# Nanobody variants against a Pseudonocardiaceae nucleoid-associated protein

Target, the nucleoid-associated protein: MRDRQQRLEHMKRTFEEQSAKAGDVQRAMRELRGQGRSPDGAVTVTAAPSGAVVDLQLTEEALRRTPSALRADILSAIQMATQNATQLLDDAVGPITGNRLERIKQGLRHRDPAQEPGDG

Starting nanobody: EVQLVESGGGVVQPGGSLRLSCAASGFTFSNRVMYWYRQAAGIERELIAAILSPTVPLEVDSVKGRFTISRDNSENTMYLQMNSLRAEDTGLYYCATHDQLSPGRGPAYWGQGTLVTVSS

Computed backbone of the complex, before any changes:
Amino acid sequence: MRDRQQRLEHMKRTFEEQSAKAGDVQRAMRELRGQGRSPDGAVTVTAAPSGAVVDLQLTEEALRRTPSALRADILSAIQMATQNATQLLDDAVGPITGNRLERIKQGLRHRDPAQEPGDG
Amino acid sequence: EVQLVESGGGVVQPGGSLRLSCAASGFTFSNRVMYWYRQAAGIERELIAAILSPTVPLEVDSVKGRFTISRDNSENTMYLQMNSLRAEDTGLYYCATHDQLSPGRGPAYWGQGTLVTVSS
Repeated sequence: MRDRQQRLEHMKRTFEEQSAKAGDVQRAMRELRGQGRSPDGAVTVTAAPSGAVVDLQLTEEALRRTPSALRADILSAIQMATQNATQLLDDAVGPITGNRLERIKQGLRHRDPAQEPGDG
Repeated sequence: EVQLVESGGGVVQPGGSLRLSCAASGFTFSNRVMYWYRQAAGIERELIAAILSPTVPLEVDSVKGRFTISRDNSENTMYLQMNSLRAEDTGLYYCATHDQLSPGRGPAYWGQGTLVTVSS
């Protein structure tokens, strides 16, 4: 009885620690921002690792481009911003979480976050 | 130009507390991931905490629960509250940040450090 209870309490603590670290990574994925810039600096984009664009800055020089050229610069800057945000996630969060990103991804595959268990 | 200036280090007894500050200038502070690193004598610098934009803190396991990273974006200042200090926390504490357009390979900008000594 006592050994089973001690093992259960250890398992609960381990699960709580893994769940807290998963929350940290999920929050980092929402909050991290990367920046991308067109080669001439006329377009600057800030984006999350998901690719969600949170800011777009255009200079007067950008407004002198044709619509087609400006569109290409913006798309290129978005790609760069997203790549930089993803790199930040890997480099800043990985050392703190100890490569937990891969373990958390694996844990998320075993969960159904859309389903809520019944109230107990 | 990016400048980072740490302050708040000093000598404390084990179990004591210190609050470190990092004043930042030369970049958009609110969008930048900020880091605290620690270097003990004869050891490479180690990452101990990061704070994402907006205020999302991450601390390594060895200091979690004892150290709290925070930021005040209106003052362009990051903080490290250190409680329950131990002798192994002795070292030079650096604030750091990445290059905005090339964030890989860890931080590109560093302060000069503030010394924390924990001794009886």

The target site comprised helical residues from K21 to E31 and from M80 to I96, loop residues L32 and R33, and strand residues Q35, G36, R37, T44 and T46. Numbering is sequential along each chain, not by an antibody scheme.

Nothing was measured: structures were predicted, and each variant's effect was inferred from a computed interface score. The parent was always the best design so far. Substitutions came in groups, so individual explanations are tentative.

## Variant 1: A to W at position 50, P to L at 103

Binder A50 grazed target I96, while P103 rested on target N84, Q87 and L88. The variant ranked far worse and was dropped. It could not be placed reliably, perhaps because tryptophan lacked room beside the helix.

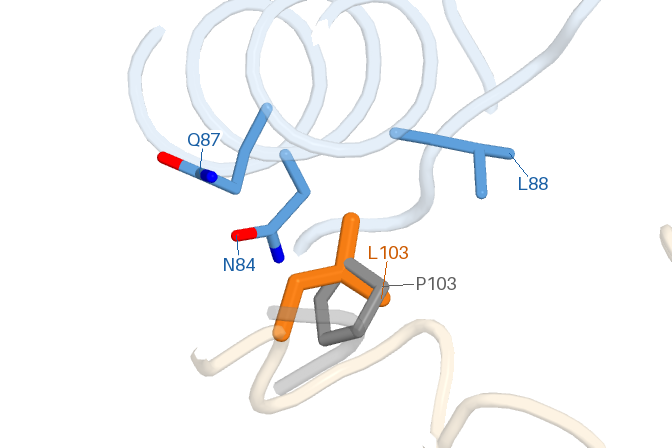
P to L at position 103 beside target N84, Q87 and L88, with the old side chain gray, the new orange and target residues blue. In every panel, a dashed line is a polar contact in that particular model; the discussion ignores those that don't recur across predictions.

## Variant 2: H to P at position 98, Q to M at 100, S to A at 102

Binder H98 lay against target L88, Q100 hydrogen-bonded to target Q35, and S102 had no stable partner. Predicted affinity rose, making this the parent. Both P98 and M100 met target L88, and A102 brushed target N84. Nonpolar cover of L88 may have helped, although CDR2 contacts also rearranged.

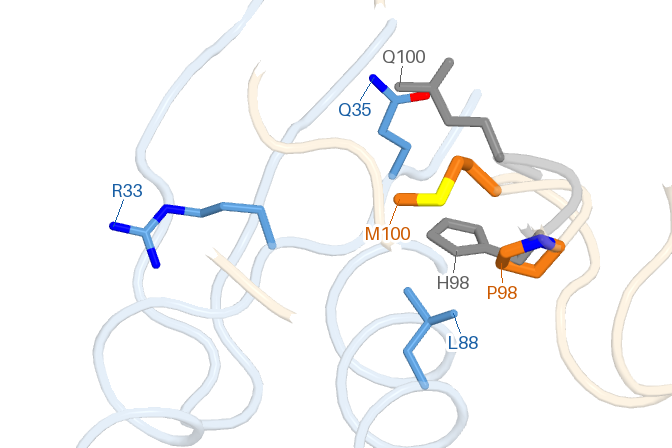
Q to M at position 100 and H to P at 98, with target R33, Q35 and L88.

## Variant 3: V to S at position 56, P to Q at 103, G to Q at 104

Binder V56 contacted target R27 and A28, P103 covered target N84, Q87 and L88, and G104 skimmed target Q87 and D91. The substitutions were predicted to impair binding and were discarded. All three new residues made only glancing contacts, suggesting that polar side chains could not replace the valine and proline packing.

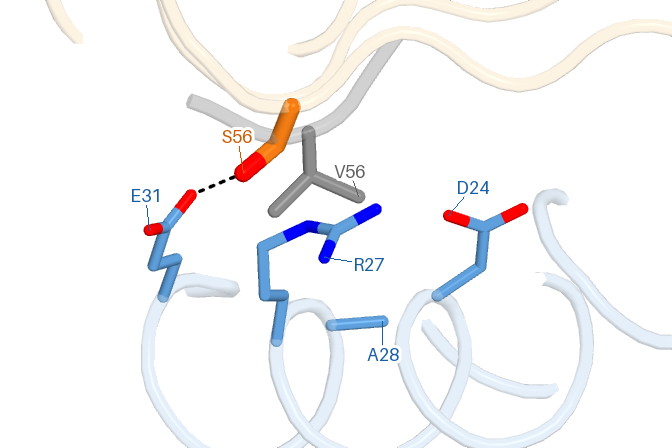
V to S at position 56, near target R27, A28 and E31.

## Variant 4: L to I at position 52, P to H at 98, L to F at 101

Binder L52 and P98 touched target A92 and L88, respectively. L101 lay across target Q35, G36, R37 and M80. This variant was superior by the score and became the parent.

In a shifted pose, I52 met target A28, E31 and L32, while H98 stayed on L88. F101 kept leucine's contacts, including a backbone hydrogen bond to target N84, and also reached T44. A flat ring plausibly suited the surface over G36, which has no side chain.

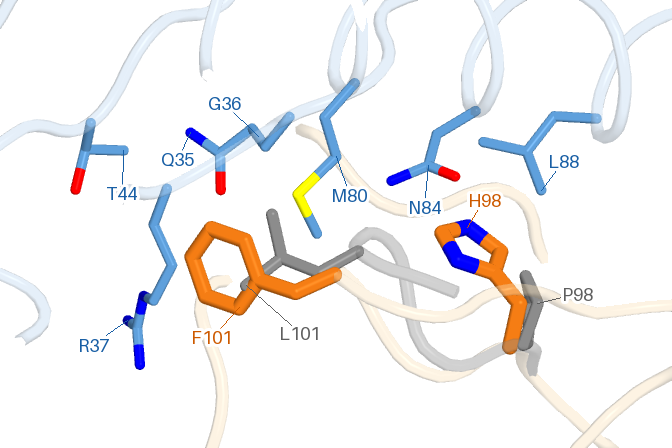
L to F at position 101 and P to H at 98, with target G36, T44 and L88 and the old binder superposed on the new pose.

## Variant 5: A to M at position 50, H to L at 98, F to E at 101

Binder A50 grazed target A92 and I96, H98 met target L88, and F101 covered the strand patch around target G36. By the model, binding became much less likely, so the parent stayed. No dependable pose emerged. Putting a carboxylate where the ring had packed was a likely cost.

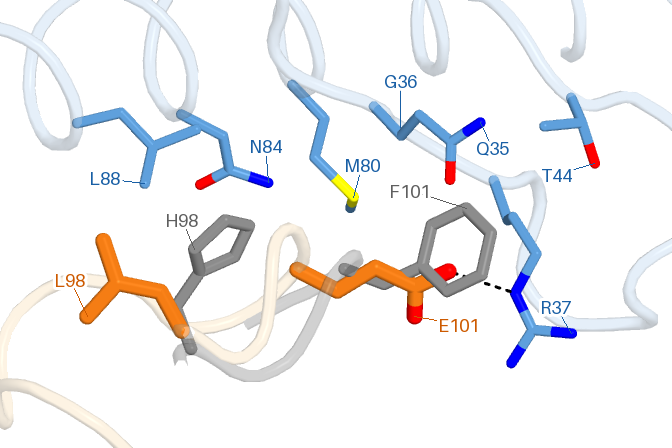
F to E at position 101 and H to L at 98, with target G36, M80 and L88.

## Variant 6: S to R at position 53, V to D at 56, G to M at 106

Target E31 accepted a hydrogen bond from binder S53 and, with R27 and A28, supported V56. Binder G106 brushed target D91. Predicted affinity fell sharply, and the variant was dropped. The pose moved and M106 found no lasting partner. R53 formed a salt bridge with E31, but repulsion between that glutamate and D56 may have outweighed it.

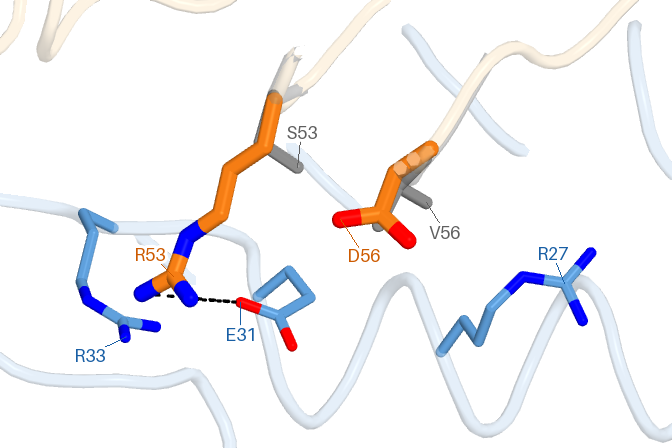
V to D at position 56 and S to R at 53, with target R27, E31 and R33 and the old binder superposed on the new pose.

## Variant 7: V to K at position 56, F to E at 101, R to W at 105

Binder V56 sat on target R27, A28 and E31, F101 covered the strand patch, and R105 skimmed target Q87 and D91. The result was far inferior by the score and was set aside. Its placement was uncertain, possibly because two hydrophobic contact residues had become charged.

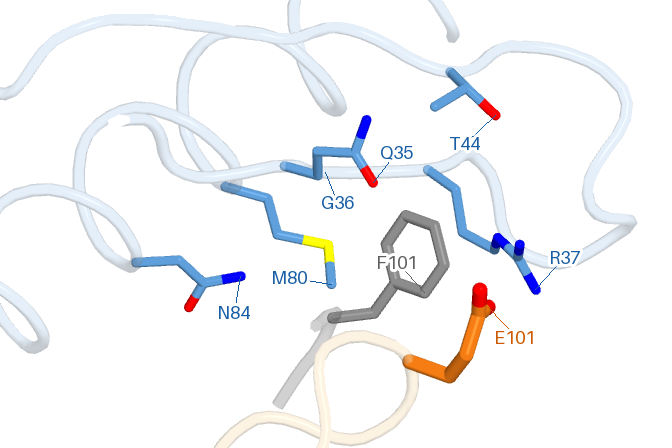
F to E at position 101, overlaid on the parent's pose, with target G36, R37 and M80.

## Variant 8: F to R at position 101, G to D at 106, P to Y at 107

Binder F101 occupied the strand patch, G106 grazed target D91, and P107 had no regular contact. This variant ranked worse, leaving the parent in place. In an altered pose, R101 lost target G36, T44 and M80 and sat near R37, probably adding repulsion to poorer packing. Neither D106 nor Y107 engaged steadily.

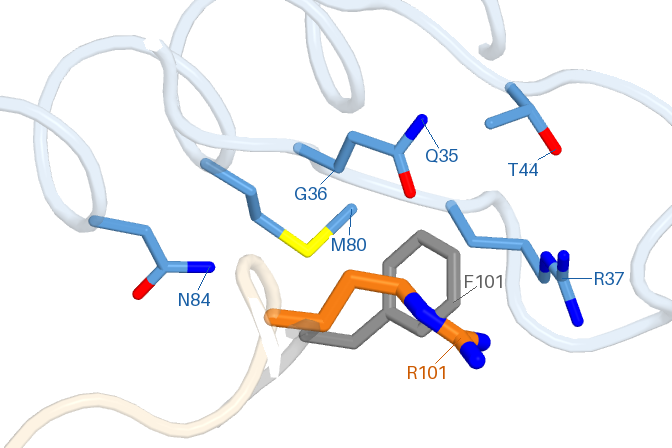
F to R at position 101, with target Q35, R37 and M80.

## Variant 9: L to G at position 58, M to L at 100, F to L at 101

Binder L58 nestled against target D24, V93 and I96, while M100 touched target Q35 beside F101's patch. The set was predicted to impair binding severely and was not kept. The binder shifted: L100 made a backbone hydrogen bond with target Q35, L101 missed T44 and M80, and G58 only grazed P95 and I96. Earlier parents had tolerated L101, which made losing L58 the stronger suspect.

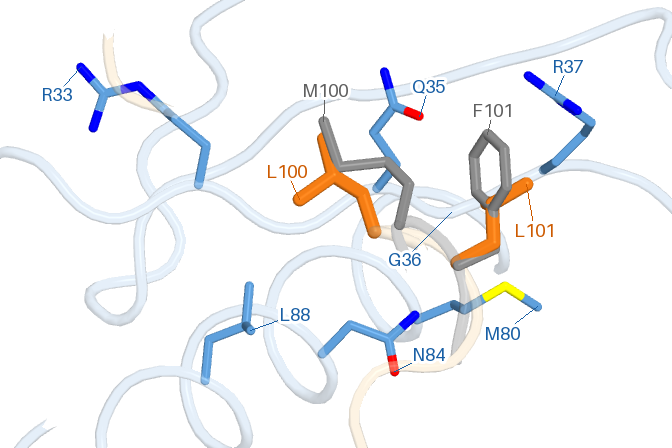
F to L at position 101 and M to L at 100, with target Q35, G36 and R37.

## Variant 10: S to L at position 53, F to H at 101, P to D at 103

Binder S53 hydrogen-bonded to target E31, F101 lay on the strand patch, and P103 on target N84 and L88. Predicted affinity dropped steeply, and the parent was retained. Without a credible pose, contacts offered no explanation, though losing a hydroxyl and two nonpolar side chains could have contributed.

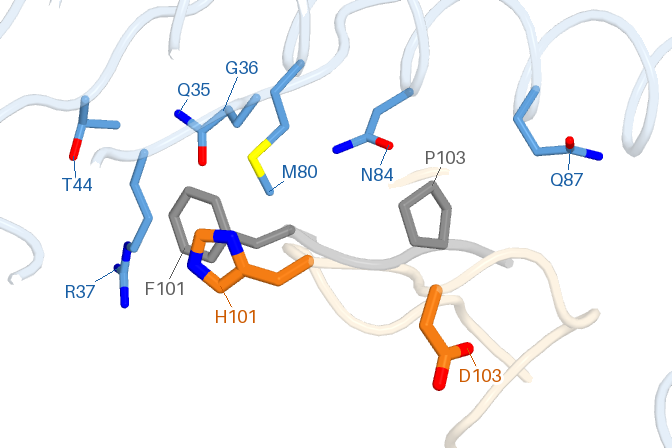
F to H at position 101 and P to D at 103, overlaid on the parent's pose, with target G36, M80 and N84.

## Variant 11: P to G at position 103, G to V at 106

Binder P103 rested on target N84 and L88, and G106 brushed target D91. The pair was inferior by the score and was discarded. G103 merely skimmed target Q87, and V106 had no consistent partner. Glycine probably sacrificed both packing and loop rigidity.

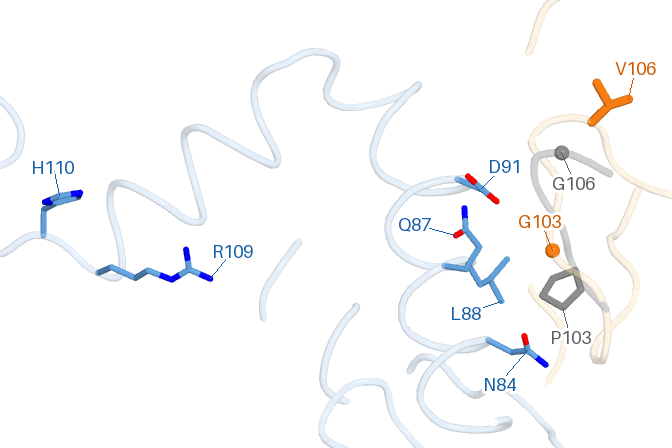
P to G at position 103 and G to V at 106, with target N84, L88 and D91.

## Variant 12: L to H at position 58, H to I at 98, P to L at 103

Binder L58 contacted target D24, V93 and I96, while H98 and P103 shared target L88. The model judged this variant much less likely to bind, so it was dropped. I98 and L103 still reached L88, but the pose changed, H58 hydrogen-bonded to the target P95 backbone, and F101 lost its bond to target N84. Giving up leucine's hydrophobic contacts may again have mattered.

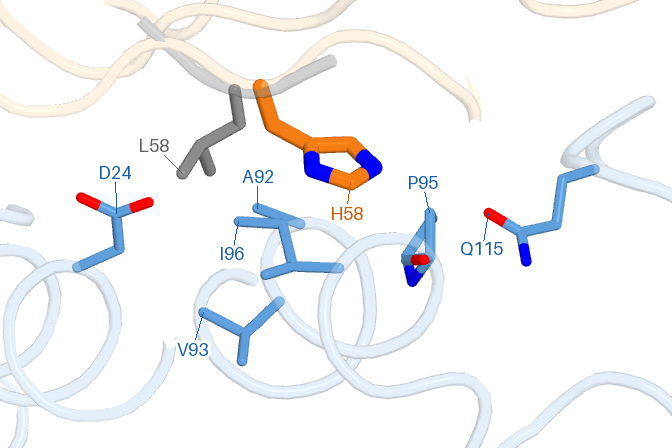
L to H at position 58, with target V93, P95 and I96.

## Variant 13: V to I at position 33, A to K at 50

Binder V33 lightly touched target L32 and A92, as A50 did target A92 and I96. The variant ranked far below the parent, which stayed. In a displaced pose, I33 met target L32, L88 and A92, and K50 hydrogen-bonded to the target D91 backbone. Accommodating lysine may have pulled binder T55 and V56 off target E31.

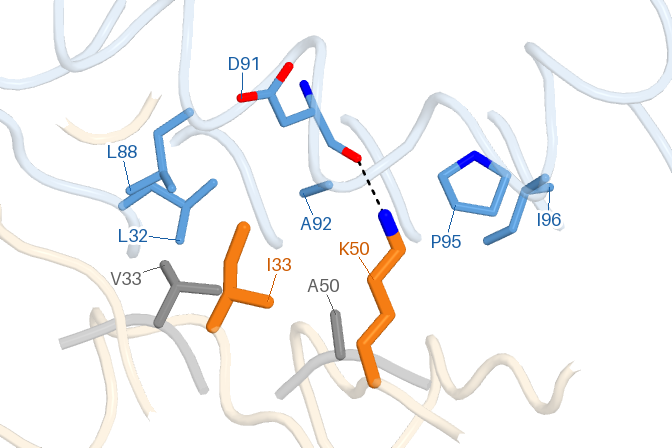
V to I at position 33 and A to K at 50, with target L32, D91 and A92.

## Variant 14: N to L at position 31, M to Q at 100

Binder N31 had no stable contact, and M100 leaned on target Q35. These substitutions were predicted to improve binding and were carried forward. L31 packed against target R33, Q100 regained its hydrogen bond to Q35, and binder V33 settled onto target L32. Added CDR1 packing, amide pairing or both could explain the gain.

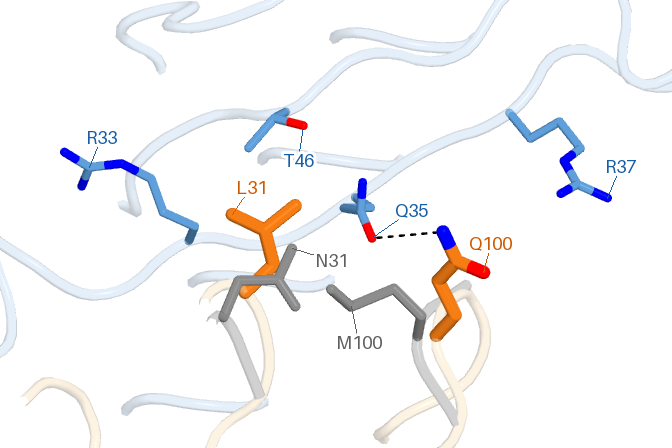
M to Q at position 100 and N to L at 31, with target R33 and Q35.

## Variant 15: V to I at position 33, A to Y at 50, G to K at 104

Binder V33 lay on target L32, while A50 and G104 only grazed the target helix between Q87 and I96. Predicted affinity fell, and the parent stood. I33 added target L88, Y50 hydrogen-bonded to the target A92 backbone, and K104 brushed D91. However, binder Y35, V56 and L58 lost contacts, suggesting that tyrosine crowded the interface.

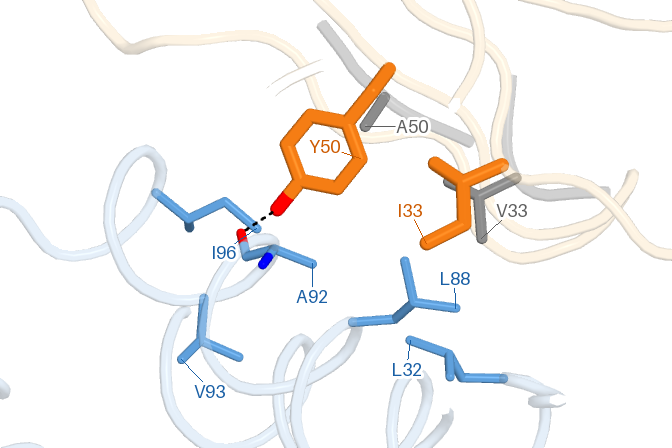
A to Y at position 50 and V to I at 33, with target L32, L88 and A92.

## Variant 16: I to L at position 52, Q to R at 100, F to A at 101

Binder I52 touched target A28 and L32, Q100 bonded to target Q35, and F101 covered the strand patch. The variant ranked much worse and was rejected. No trustworthy pose was found, perhaps because alanine left the patch largely bare.

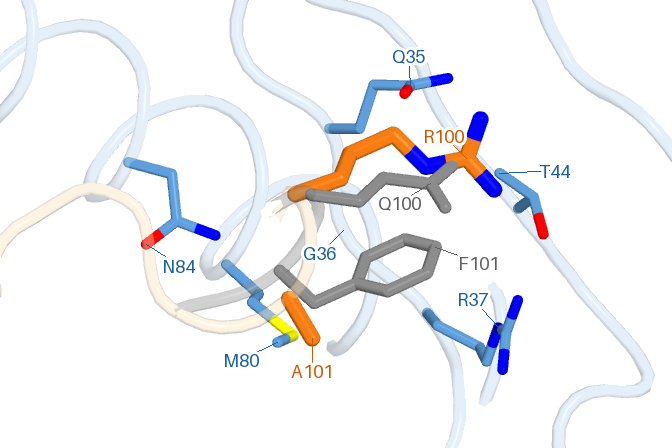
F to A at position 101 and Q to R at 100, overlaid on the parent's pose, with target Q35, G36 and R37.

## The resulting design

Variant 14 was best overall and ranked far better than the start, from which it differed by L31, I52, F101 and A102. Its interface was predicted with confidence.

Final sequence: EVQLVESGGGVVQPGGSLRLSCAASGFTFSLRVMYWYRQAAGIERELIAAIISPTVPLEVDSVKGRFTISRDNSENTMYLQMNSLRAEDTGLYYCATHDQFAPGRGPAYWGQGTLVTVSS

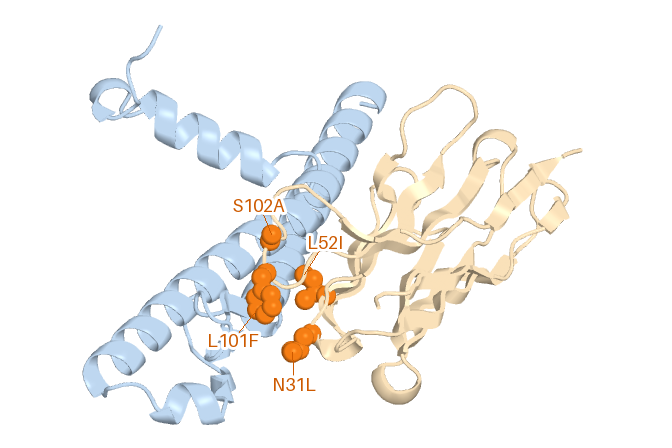
The final complex, with the target pale blue, the binder pale orange and side chains differing from the start as orange spheres.

The predictions favored an aromatic, nonpolar ring at binder position 101, covering target Q35, G36, R37, T44 and M80. They also favored aliphatic residues on the helices: binder L47, L58 and V60 around target I96, and I52 and V56 around target A28. Binder H98 and P103 covered target L88, although proline at 98 also appeared in a parent. In CDR1, L31, V33 and Y35 met target R33, L32 and A92, respectively.

The favored polar pairings were binder Q100 with target Q35, and binder S53 and T55 with target E31. Salt bridges from binder D61 and K64 to target K21 and D24 were present but never varied.

Although no substitution was tested alone, the predictions disfavored variants that enlarged binder A50, put charge at 56 or 101, shrank F101, or replaced L58 or P103.